Biochemist: The surface in question is a stretch of strand, helix and loop near the N-terminus of the toxin RelE, from Actinomycetes, and the binder covering it is an antibody Fv.

The target sequence is MSDDRPWAVRLAPSAVRALDRLPHKVAAAIAEFITATLPTDPSRLSKPLRHELAGWRVARRGDYRVTFRILDDDHTLLIGRVEHRAHIYRPA

The starting Fv is VH: QVQLVQSGAEVKKPGASVKVSCKAFGYTFTNYPIHWVRQAPGQGLEWVGWIHPLAGVTRYAQKFQGRVTMTRDTSISTAYMELSRLRSDDTAVYYCARDLNQLIPSPMGYWGQGTMVTVSS VL: DIQMTQSPSSVSASVGDRVTIACQASQSIGSFLNWYQQRPGKAPQLLIYKASTLQSGVPSRFSGSGSGTDFTLTINSLQPEDFATYYCQQNYDWTATFGGGTKLEIK

The predicted pose of the binder on its target:
């Protein structure tokens, strides 16, 4: 059976809060990327993460990084984090 | 197939509160912000605020800060707007509307049928 | 708050006419401007978003233009079903401010 269905997108609550904290113009650009661009080829448009984030992937849109998982069973992209690359504080 | 169905008309006295519901059908409720917009008789559209159902994040128009509360119940795909300390100029049709985009407030692509709230003594 | 001013407040026109409705923002909002149509007794419907993008199902006789502070909605070859009130609305700053509306009446 062909798996050419569009990828569904779901947000984690933290991703919702992260977008809300951004300037609206920036949040709108990231939202458009996540809904219109990333679902067309999520594996090609991202790189896998390692260590404590193994199983997650990261995609870039401008100065921002979008961290997400591909949930194959649900044909869904789960968006976990949105963050500015220059303001990286790592959790302990 | 997206459909927003609102609760029935309400008649209230000044000083009371009203809670209007908006039940969502045909999509994943937690993916899309819901706006609330009102329209007084013979007047234009006035934005009240929005809620993102997933985390409960809200923004309210400055005019309504302190009087409006937007909530949701994700188990029944329903958003709520409660307006307190009602006065006669709160008489309006109240609409819920879903965003076109699923991540942030954006154009209001789908609208409920409206709920008339009448505030009279 | 960003204020949105529409003009004219009403306009009368005939079927086949070209109608232009203006909307002005109190500060630059880029292209974060949407247009809605509201027929009498009905909920509003989205016509145009991002200043110039037609929503699915909207006839091509509708067009939007502008950026920054000055925006227009144009209806080419007015039809009887276009009798309605039109609203602009900004979504630049996480809020949503509507213009005062323009009532289009058919002569």
């Amino acid at each position: 059976m062909s798996d050419d269905r569009p990828w569904a997108v779901r947000l984690a609550p933290s991703a919702v809060r992260a977008l809300d904290r951004l300037p609206h113009k920036v949040a709108a650009a990231i939202a458009e990327f996540i809904t219109a661009t990333l679902p067309t080829d999520p594996s090609r448009l991202s790189k896998p993460l390692r260590h404590e984030l193994a199983g997650w992937r990261v995609a870039r849109r401008g100065d921002y990084r979008v961290t997400f998982r591909i949930l194959d069973d649900d044909h869904t992209l789960l968006i976990g984090r949105v963050e500015h690359r220059a303001h990286i504080y790592r959790p302990a | 197939q997206v459909q927003l169905v609102q609760s029935g008309a309400e008649v209230k006295k000044p000083g009371a509160s009203v809670k209007v519901s908006c039940k969502a059908f045909g999509y994943t409720f937690t993916n899309y912000p819901i706006h609330w917009v009102r329209q007084a008789p013979g007047q234009g559209l006035e934005w009240v605020g929005w809620i993102h159902p997933l985390a409960g994040v809200t923004r309210y128009a400055q005019k309504f800060q302190g009087r409006v509360t937007m909530t949701r119940d994700t188990s029944i795909s329903t958003a709520y707007m409660e307006l307190s300390r009602l006065r006669s100029d709160d008489t309006a049709v109240y609409y819920c509307a879903r965003d076109l985009n699923q991540l942030i407030p954006s154009p209001m692509g789908y609208w409920g049928q409206g709920t008339m709230v009448t505030v009279s003594s | 708050d960003i204020q949105m001013t529409q003009s004219p407040s009403s306009v009368s026109a005939s079927v086949g006419d070209r109608v232009t409705i203006a909307c002005q923002a109190s500060q630059s909002i880029g292209s974060f401007l949407n247009w809605y149509q509201q027929r009498p007794g009905k909920a509003p419907q989205l016509l145009i978003y991002k200043a110039s993008t037609l929503q699915s199902g909207v006839p091509s006789r509708f067009s939007g233009s502008g950026s920054g502070t000055d925006f227009t909605l144009t209806i080419n070859s007015l039809q009887p079903e276009d009798f309605a009130t039109y609203y602009c609305q900004q979504n630049y700053d996480w809020t949503a401010t509507f213009g005062g509306g323009t009532k289009l009446e058919i002569k």

How should I read the trials?

Structural biologist: Every structure and every effect on binding here is computed, not measured. HC and LC mark the binder's heavy and light chains, each numbered sequentially. Each trial modifies the best design so far, the reference, and is compared with it.

Biochemist: Trial 1 is HC N31D, in CDR-H1. What does the asparagine touch, and what does an acid do there?

Structural biologist: The starting Fv has no reliable placement on RelE, so I can't assign its contacts. The variant is a poorer predicted binder. Its placement is also uncertain, which leaves no structural explanation.

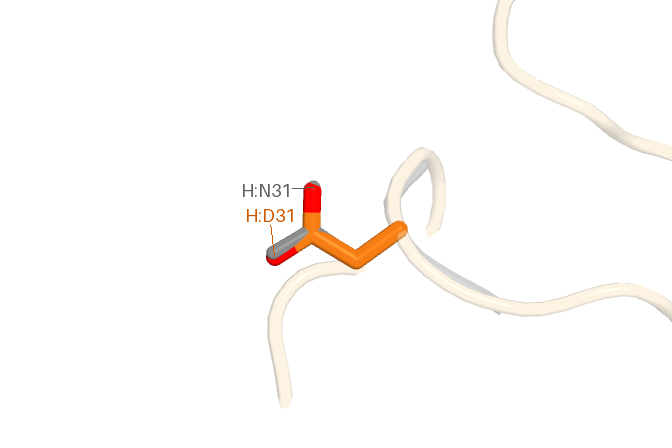
HC N31D, with no target residue near enough to draw; close-ups show old side chains in gray, new ones in orange and target residues in blue. Only one of the repeated predictions is pictured each time, with dashes for its possible hydrogen bonds; the description keeps to bonds found in a majority of the models.

Biochemist: Trial 2 combines HC L54Q in CDR-H2, HC L103V in CDR-H3 and LC F32P in CDR-L1. How does it fare?

Structural biologist: The original contacts are again unknown, and this too is a poorer predicted binder. No dependable arrangement emerges, and I can't separate the three effects. The start remains the reference.

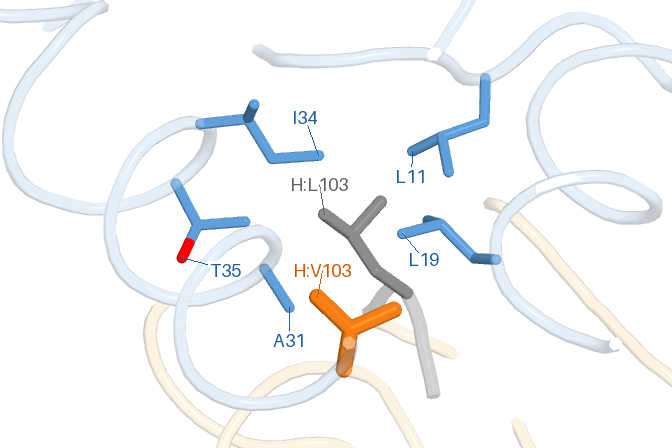
HC L103V with target L11, L19, A31, I34 and T35.

Biochemist: Trial 3 groups HC N31D, L54Q and L103V. What happens?

Structural biologist: From the same unplaced start comes a better predicted binder, and all three substitutions carry forward. The complex is now well defined. HC D31 forms a salt bridge with target R10. HC Q54 hydrogen-bonds to the backbone of target L11 and lies against P13 and V16, while HC V103 meets target L11, L19 and A31. Charge pairing, an amide hydrogen bond and nonpolar packing may cooperate, since each substitution has already appeared in a losing variant.

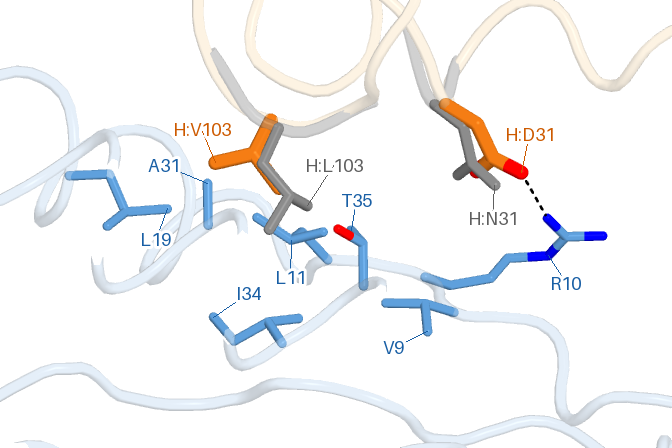
HC L103V and N31D with target residues including R10, L11, L19 and A31.

Biochemist: What about trial 4, HC Q102M in CDR-H3?

Structural biologist: The glutamine rests against target V9 and hydrogen-bonds to its backbone. Methionine makes a poorer predicted binder, with no trustworthy placement. It is similar in length but lacks the amide, so losing that hydrogen bond is a plausible cause.

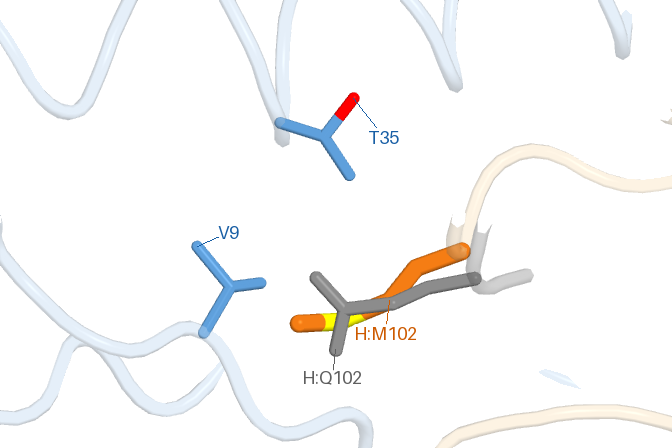
HC Q102M with target V9 and T35.

Biochemist: Trial 5 changes each heavy-chain CDR, with HC D31Y, V57S and L100I. What do those positions do?

Structural biologist: HC D31 pairs with target R10, HC V57 leans on target D20, and HC L100 has no consistent partner. The result is a much poorer predicted binder whose position is unresolved. Removing the charge or the valine's packing could be responsible, but neither is tested alone.

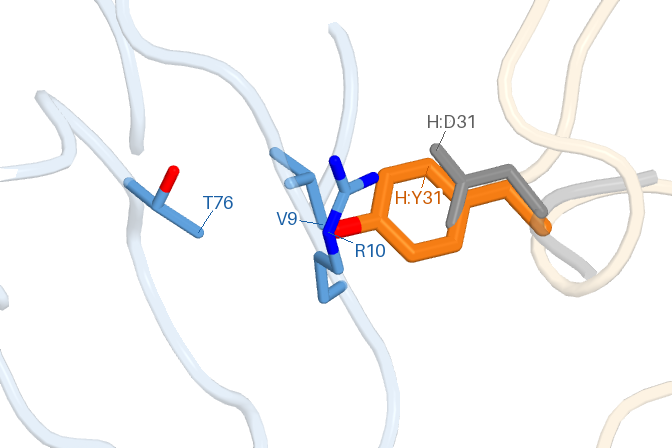
HC D31Y with target V9, R10 and T76.

Biochemist: Trial 6 is HC P107A, in CDR-H3. Does that proline reach RelE?

Structural biologist: Not in any steady way. With alanine the Fv is a better predicted binder and becomes the reference. Alanine has no lasting contact either, but HC V57 gains packing against target V16 and R17. The benefit looks indirect, perhaps because releasing proline's backbone constraint lets the loops settle differently.

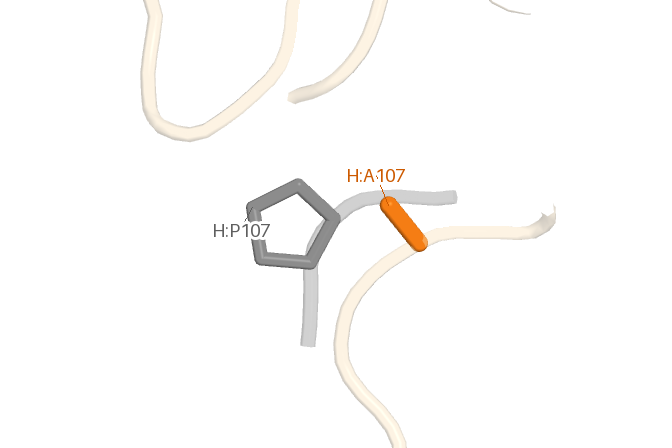
HC P107A, with no target residue close enough to show.

Biochemist: Trial 7, HC V103L, restores the original leucine. How do the two compare?

Structural biologist: Valine sits among target L11, L19 and A31. Going back gives a poorer predicted binder. Leucine keeps target L11 and A31 and reaches I34 and T35, but leaves L19. HC I104 now meets target L19, and the HC P105 backbone hydrogen-bonds to target H24. Despite these new contacts, the longer side chain may shift the loop into a less favorable fit.

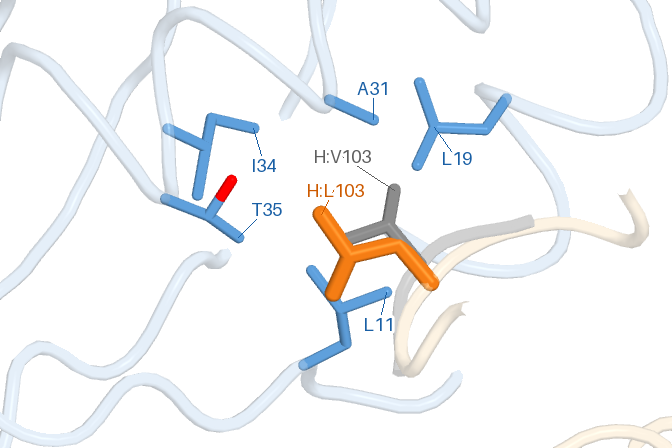
HC V103L among target L11, L19, A31, I34 and T35.

Biochemist: And trial 8, HC R59V in CDR-H2?

Structural biologist: The arginine holds target D20 through both a salt bridge and a hydrogen bond to its backbone. Without it the design is a far poorer predicted binder and cannot be placed reliably. A short, nonpolar valine can supply neither interaction, which probably explains the drop.

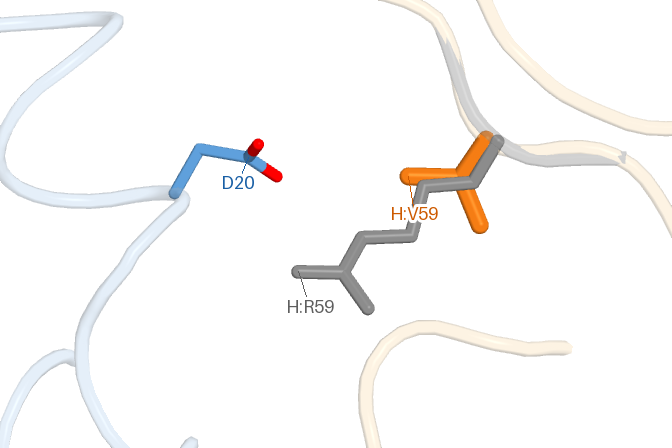
HC R59V with target D20.

Biochemist: Trial 9 is HC D31E. What does lengthening the acid do?

Structural biologist: In the current reference, the aspartate lies against target R10. Glutamate yields a poorer predicted binder and only grazes that arginine. As the charge is unchanged, side-chain geometry seems to matter here.

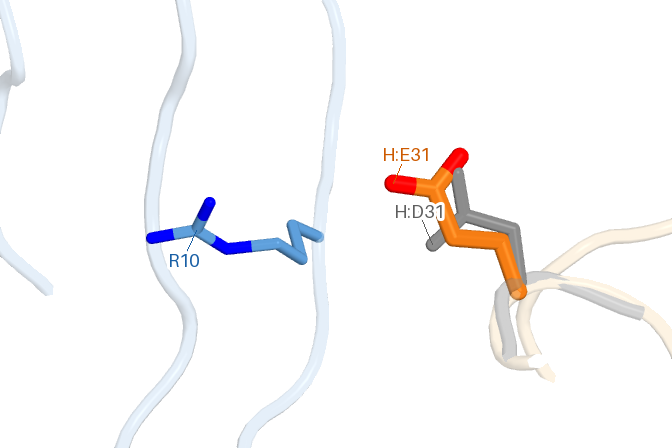
HC D31E with target R10.

Biochemist: Trial 10 takes LC F32P on its own. What is the ring touching?

Structural biologist: It rests on target H24 and A28. The proline variant is a better predicted binder, so it is the new reference. Proline makes no persistent target contact, and the hydrogen bond from the LC N91 backbone to target H24 disappears too. The contacts don't explain this gain. The same substitution is part of the losing trial 2, so a group's result need not describe each member.

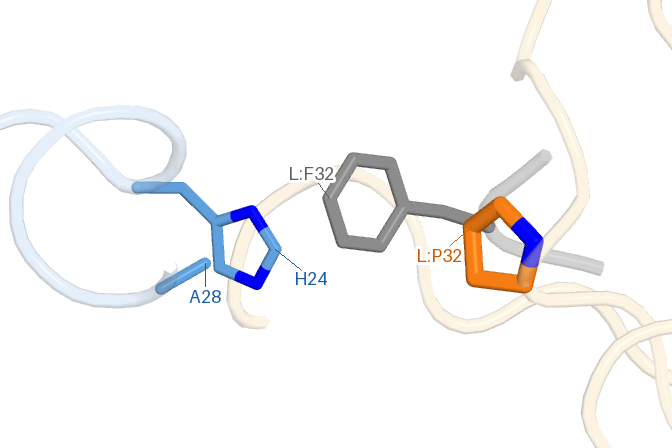
LC F32P with target H24 and A28.

Biochemist: Trial 11 puts HC Q54F together with LC D93Y and W94Y in CDR-L3. What follows?

Structural biologist: HC Q54 bonds to the target L11 backbone and touches P13 and V16, while LC D93 only brushes target H24. LC W94 spreads across target L19, D20, H24 and A27 and hydrogen-bonds to the L22 backbone. Replacing them produces a much poorer predicted binder with no clear docking position. Phenylalanine lacks glutamine's polar group, and tyrosine cannot reproduce the indole's shape, so either could contribute.

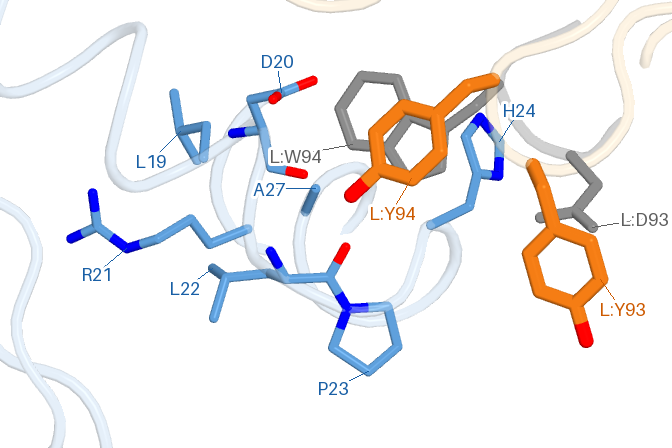
LC W94Y and D93Y with target residues including L19, D20, L22, H24 and A27.

Biochemist: In trial 12 we have HC I104Y, in CDR-H3, with LC Y92S and W94L. How does that go?

Structural biologist: HC I104 contacts target A28 and A31, the LC Y92 backbone hydrogen-bonds to target H24, and LC W94 has the broad footprint I just described. This is a far poorer predicted binder, and its contacts can't be assigned. Crowding by the new tyrosine and loss of the indole are both possible reasons.

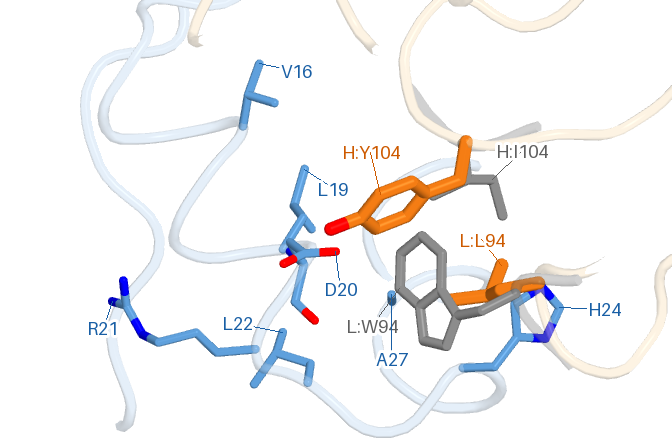
LC W94L and HC I104Y with target residues including V16, L19, D20, L22 and H24.

Biochemist: Trial 13 is HC I104F alone. How does a ring compare with isoleucine?

Structural biologist: Isoleucine fits against the helical alanines A28 and A31 of the target. Phenylalanine makes the Fv a much poorer predicted binder. The ring finds no stable contact, and two hydrogen bonds go: LC Y92 to target H24, which gives way to packing, and LC W94 to target L22. I infer that a bulky ring fits badly here and disturbs the neighboring light chain.

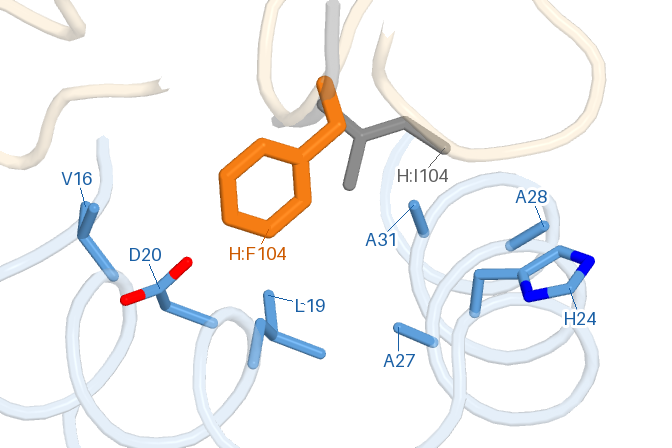
HC I104F with target residues including L19, H24, A28 and A31.

Biochemist: What comes of trial 14, with HC T28N in CDR-H1 and LC N91Q and Y92N in CDR-L3?

Structural biologist: HC T28 skims target R10, LC N91 skims target H24, and LC Y92 bonds to that histidine through its own backbone. As a predicted binder the variant is about equal, and the reference stays. The light contacts and the hydrogen bond persist, and HC T30 gains a hydrogen bond to target R10. A backbone interaction can survive a side-chain swap, which may explain the tolerance at LC 92.

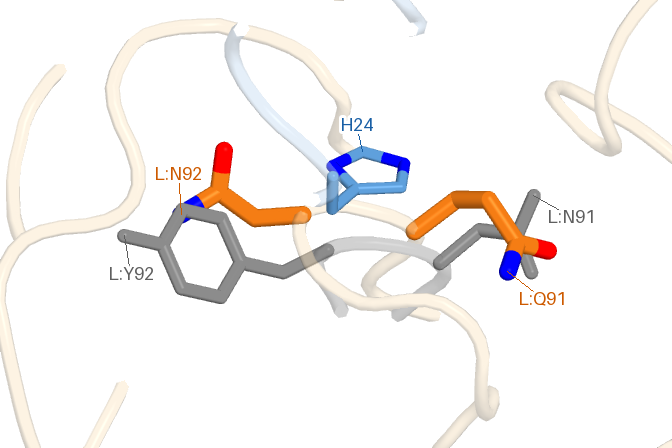
LC Y92N and N91Q with target H24.

Biochemist: Trial 15 is HC Q102S. What does a small polar residue do there?

Structural biologist: Glutamine's contact is its hydrogen bond to the target V9 backbone. Serine gives a poorer predicted binder, although it also bonds to that backbone. The contacts alone don't account for this; glutamine may simply span the gap more comfortably.

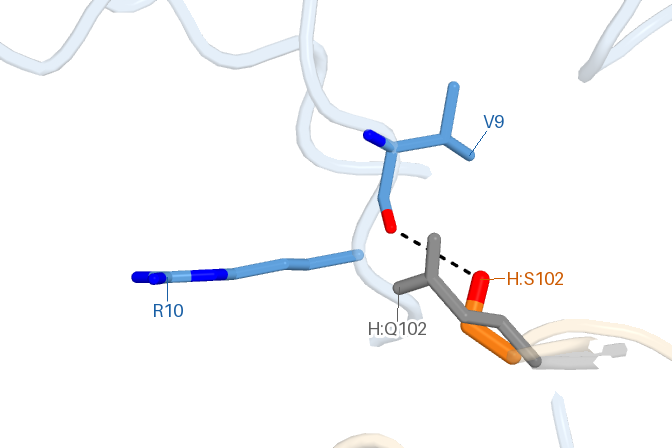
HC Q102S with target V9 and R10.

Biochemist: Trial 16 brings HC H52V and A55E, both in CDR-H2, plus HC V103M. Where do those sit?

Structural biologist: HC H52 touches target V16, HC A55 meets target P13 and V16, and HC V103 nestles among target L11, L19, A31 and I34. A far poorer predicted binder results, with no settled orientation. A charge beside nonpolar residues, a longer chain at HC 103 or the missing histidine ring might each play a part.

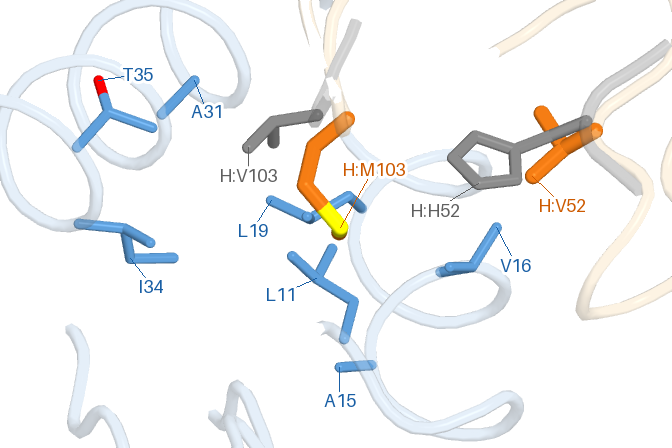
HC V103M and H52V with target residues including L11, V16, L19, A31 and I34.

Biochemist: Trial 17 combines HC V57T with LC Y92F and D93G. What is the prediction?

Structural biologist: HC V57 lies against target R17 and D20, LC Y92 makes its backbone bond to target H24, and LC D93 hardly reaches that histidine. The combination is a much poorer predicted binder, and its placement is uncertain. Threonine adds polarity at a packing position and glycine may loosen the loop beside LC W94, but no single cause is isolated.

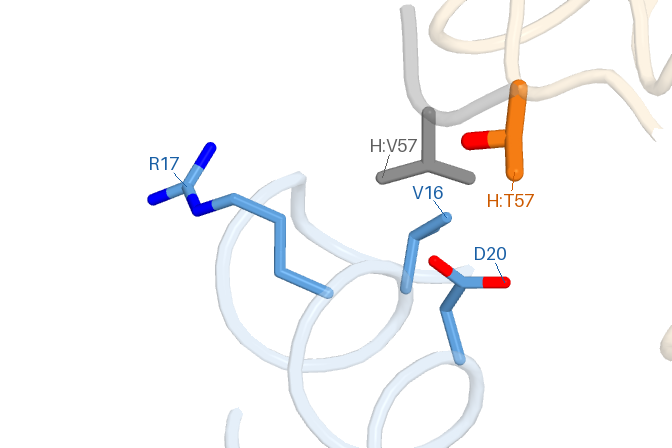
HC V57T with target V16, R17 and D20.

Biochemist: Which design is best overall?

Structural biologist: The reference from trial 10, carrying HC N31D, L54Q, L103V and P107A with LC F32P. It is a far better predicted binder than the start, and its interface is modelled with confidence.

Its sequence is VH: QVQLVQSGAEVKKPGASVKVSCKAFGYTFTDYPIHWVRQAPGQGLEWVGWIHPQAGVTRYAQKFQGRVTMTRDTSISTAYMELSRLRSDDTAVYYCARDLNQVIPSAMGYWGQGTMVTVSS VL: DIQMTQSPSSVSASVGDRVTIACQASQSIGSPLNWYQQRPGKAPQLLIYKASTLQSGVPSRFSGSGSGTDFTLTINSLQPEDFATYYCQQNYDWTATFGGGTKLEIK

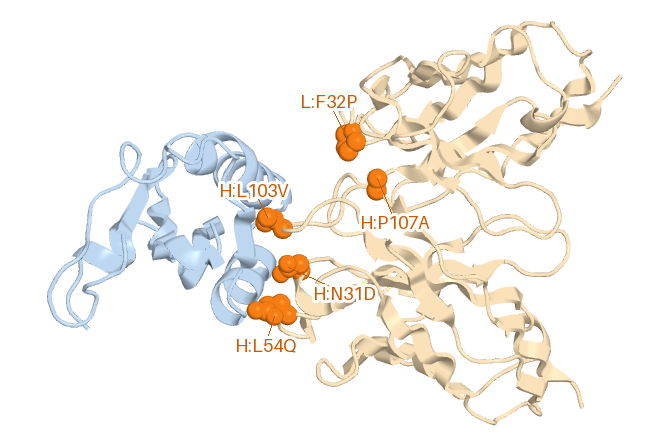
The final complex, with RelE pale blue, the Fv pale orange and side chains that differ from the start as orange spheres.

Biochemist: So what does this target want from a binder?

Structural biologist: The predictions favor compact nonpolar side chains on the hydrophobic patch: valine at HC 103 against target L11, L19, A31 and I34, and isoleucine at HC 104 against target A28 and A31. Around these they favor polar groups of suitable reach, namely arginine at HC 59 for target D20, aspartate at HC 31 for target R10, and glutamine at HC 102 for the target V9 backbone.

HC Q54 and LC W94 each combine packing with a hydrogen bond to the target backbone, while HC H52, A55 and V57 cover the target helix from P13 to D20. These look worth keeping, though they are only changed in groups. LC 92 contributes through its backbone, and HC A107 and LC P32 are favored without steady contacts of their own.

The predictions argue against extra bulk at HC 103, an aromatic ring at HC 104, a longer acid at HC 31, and giving up HC R59 or Q102.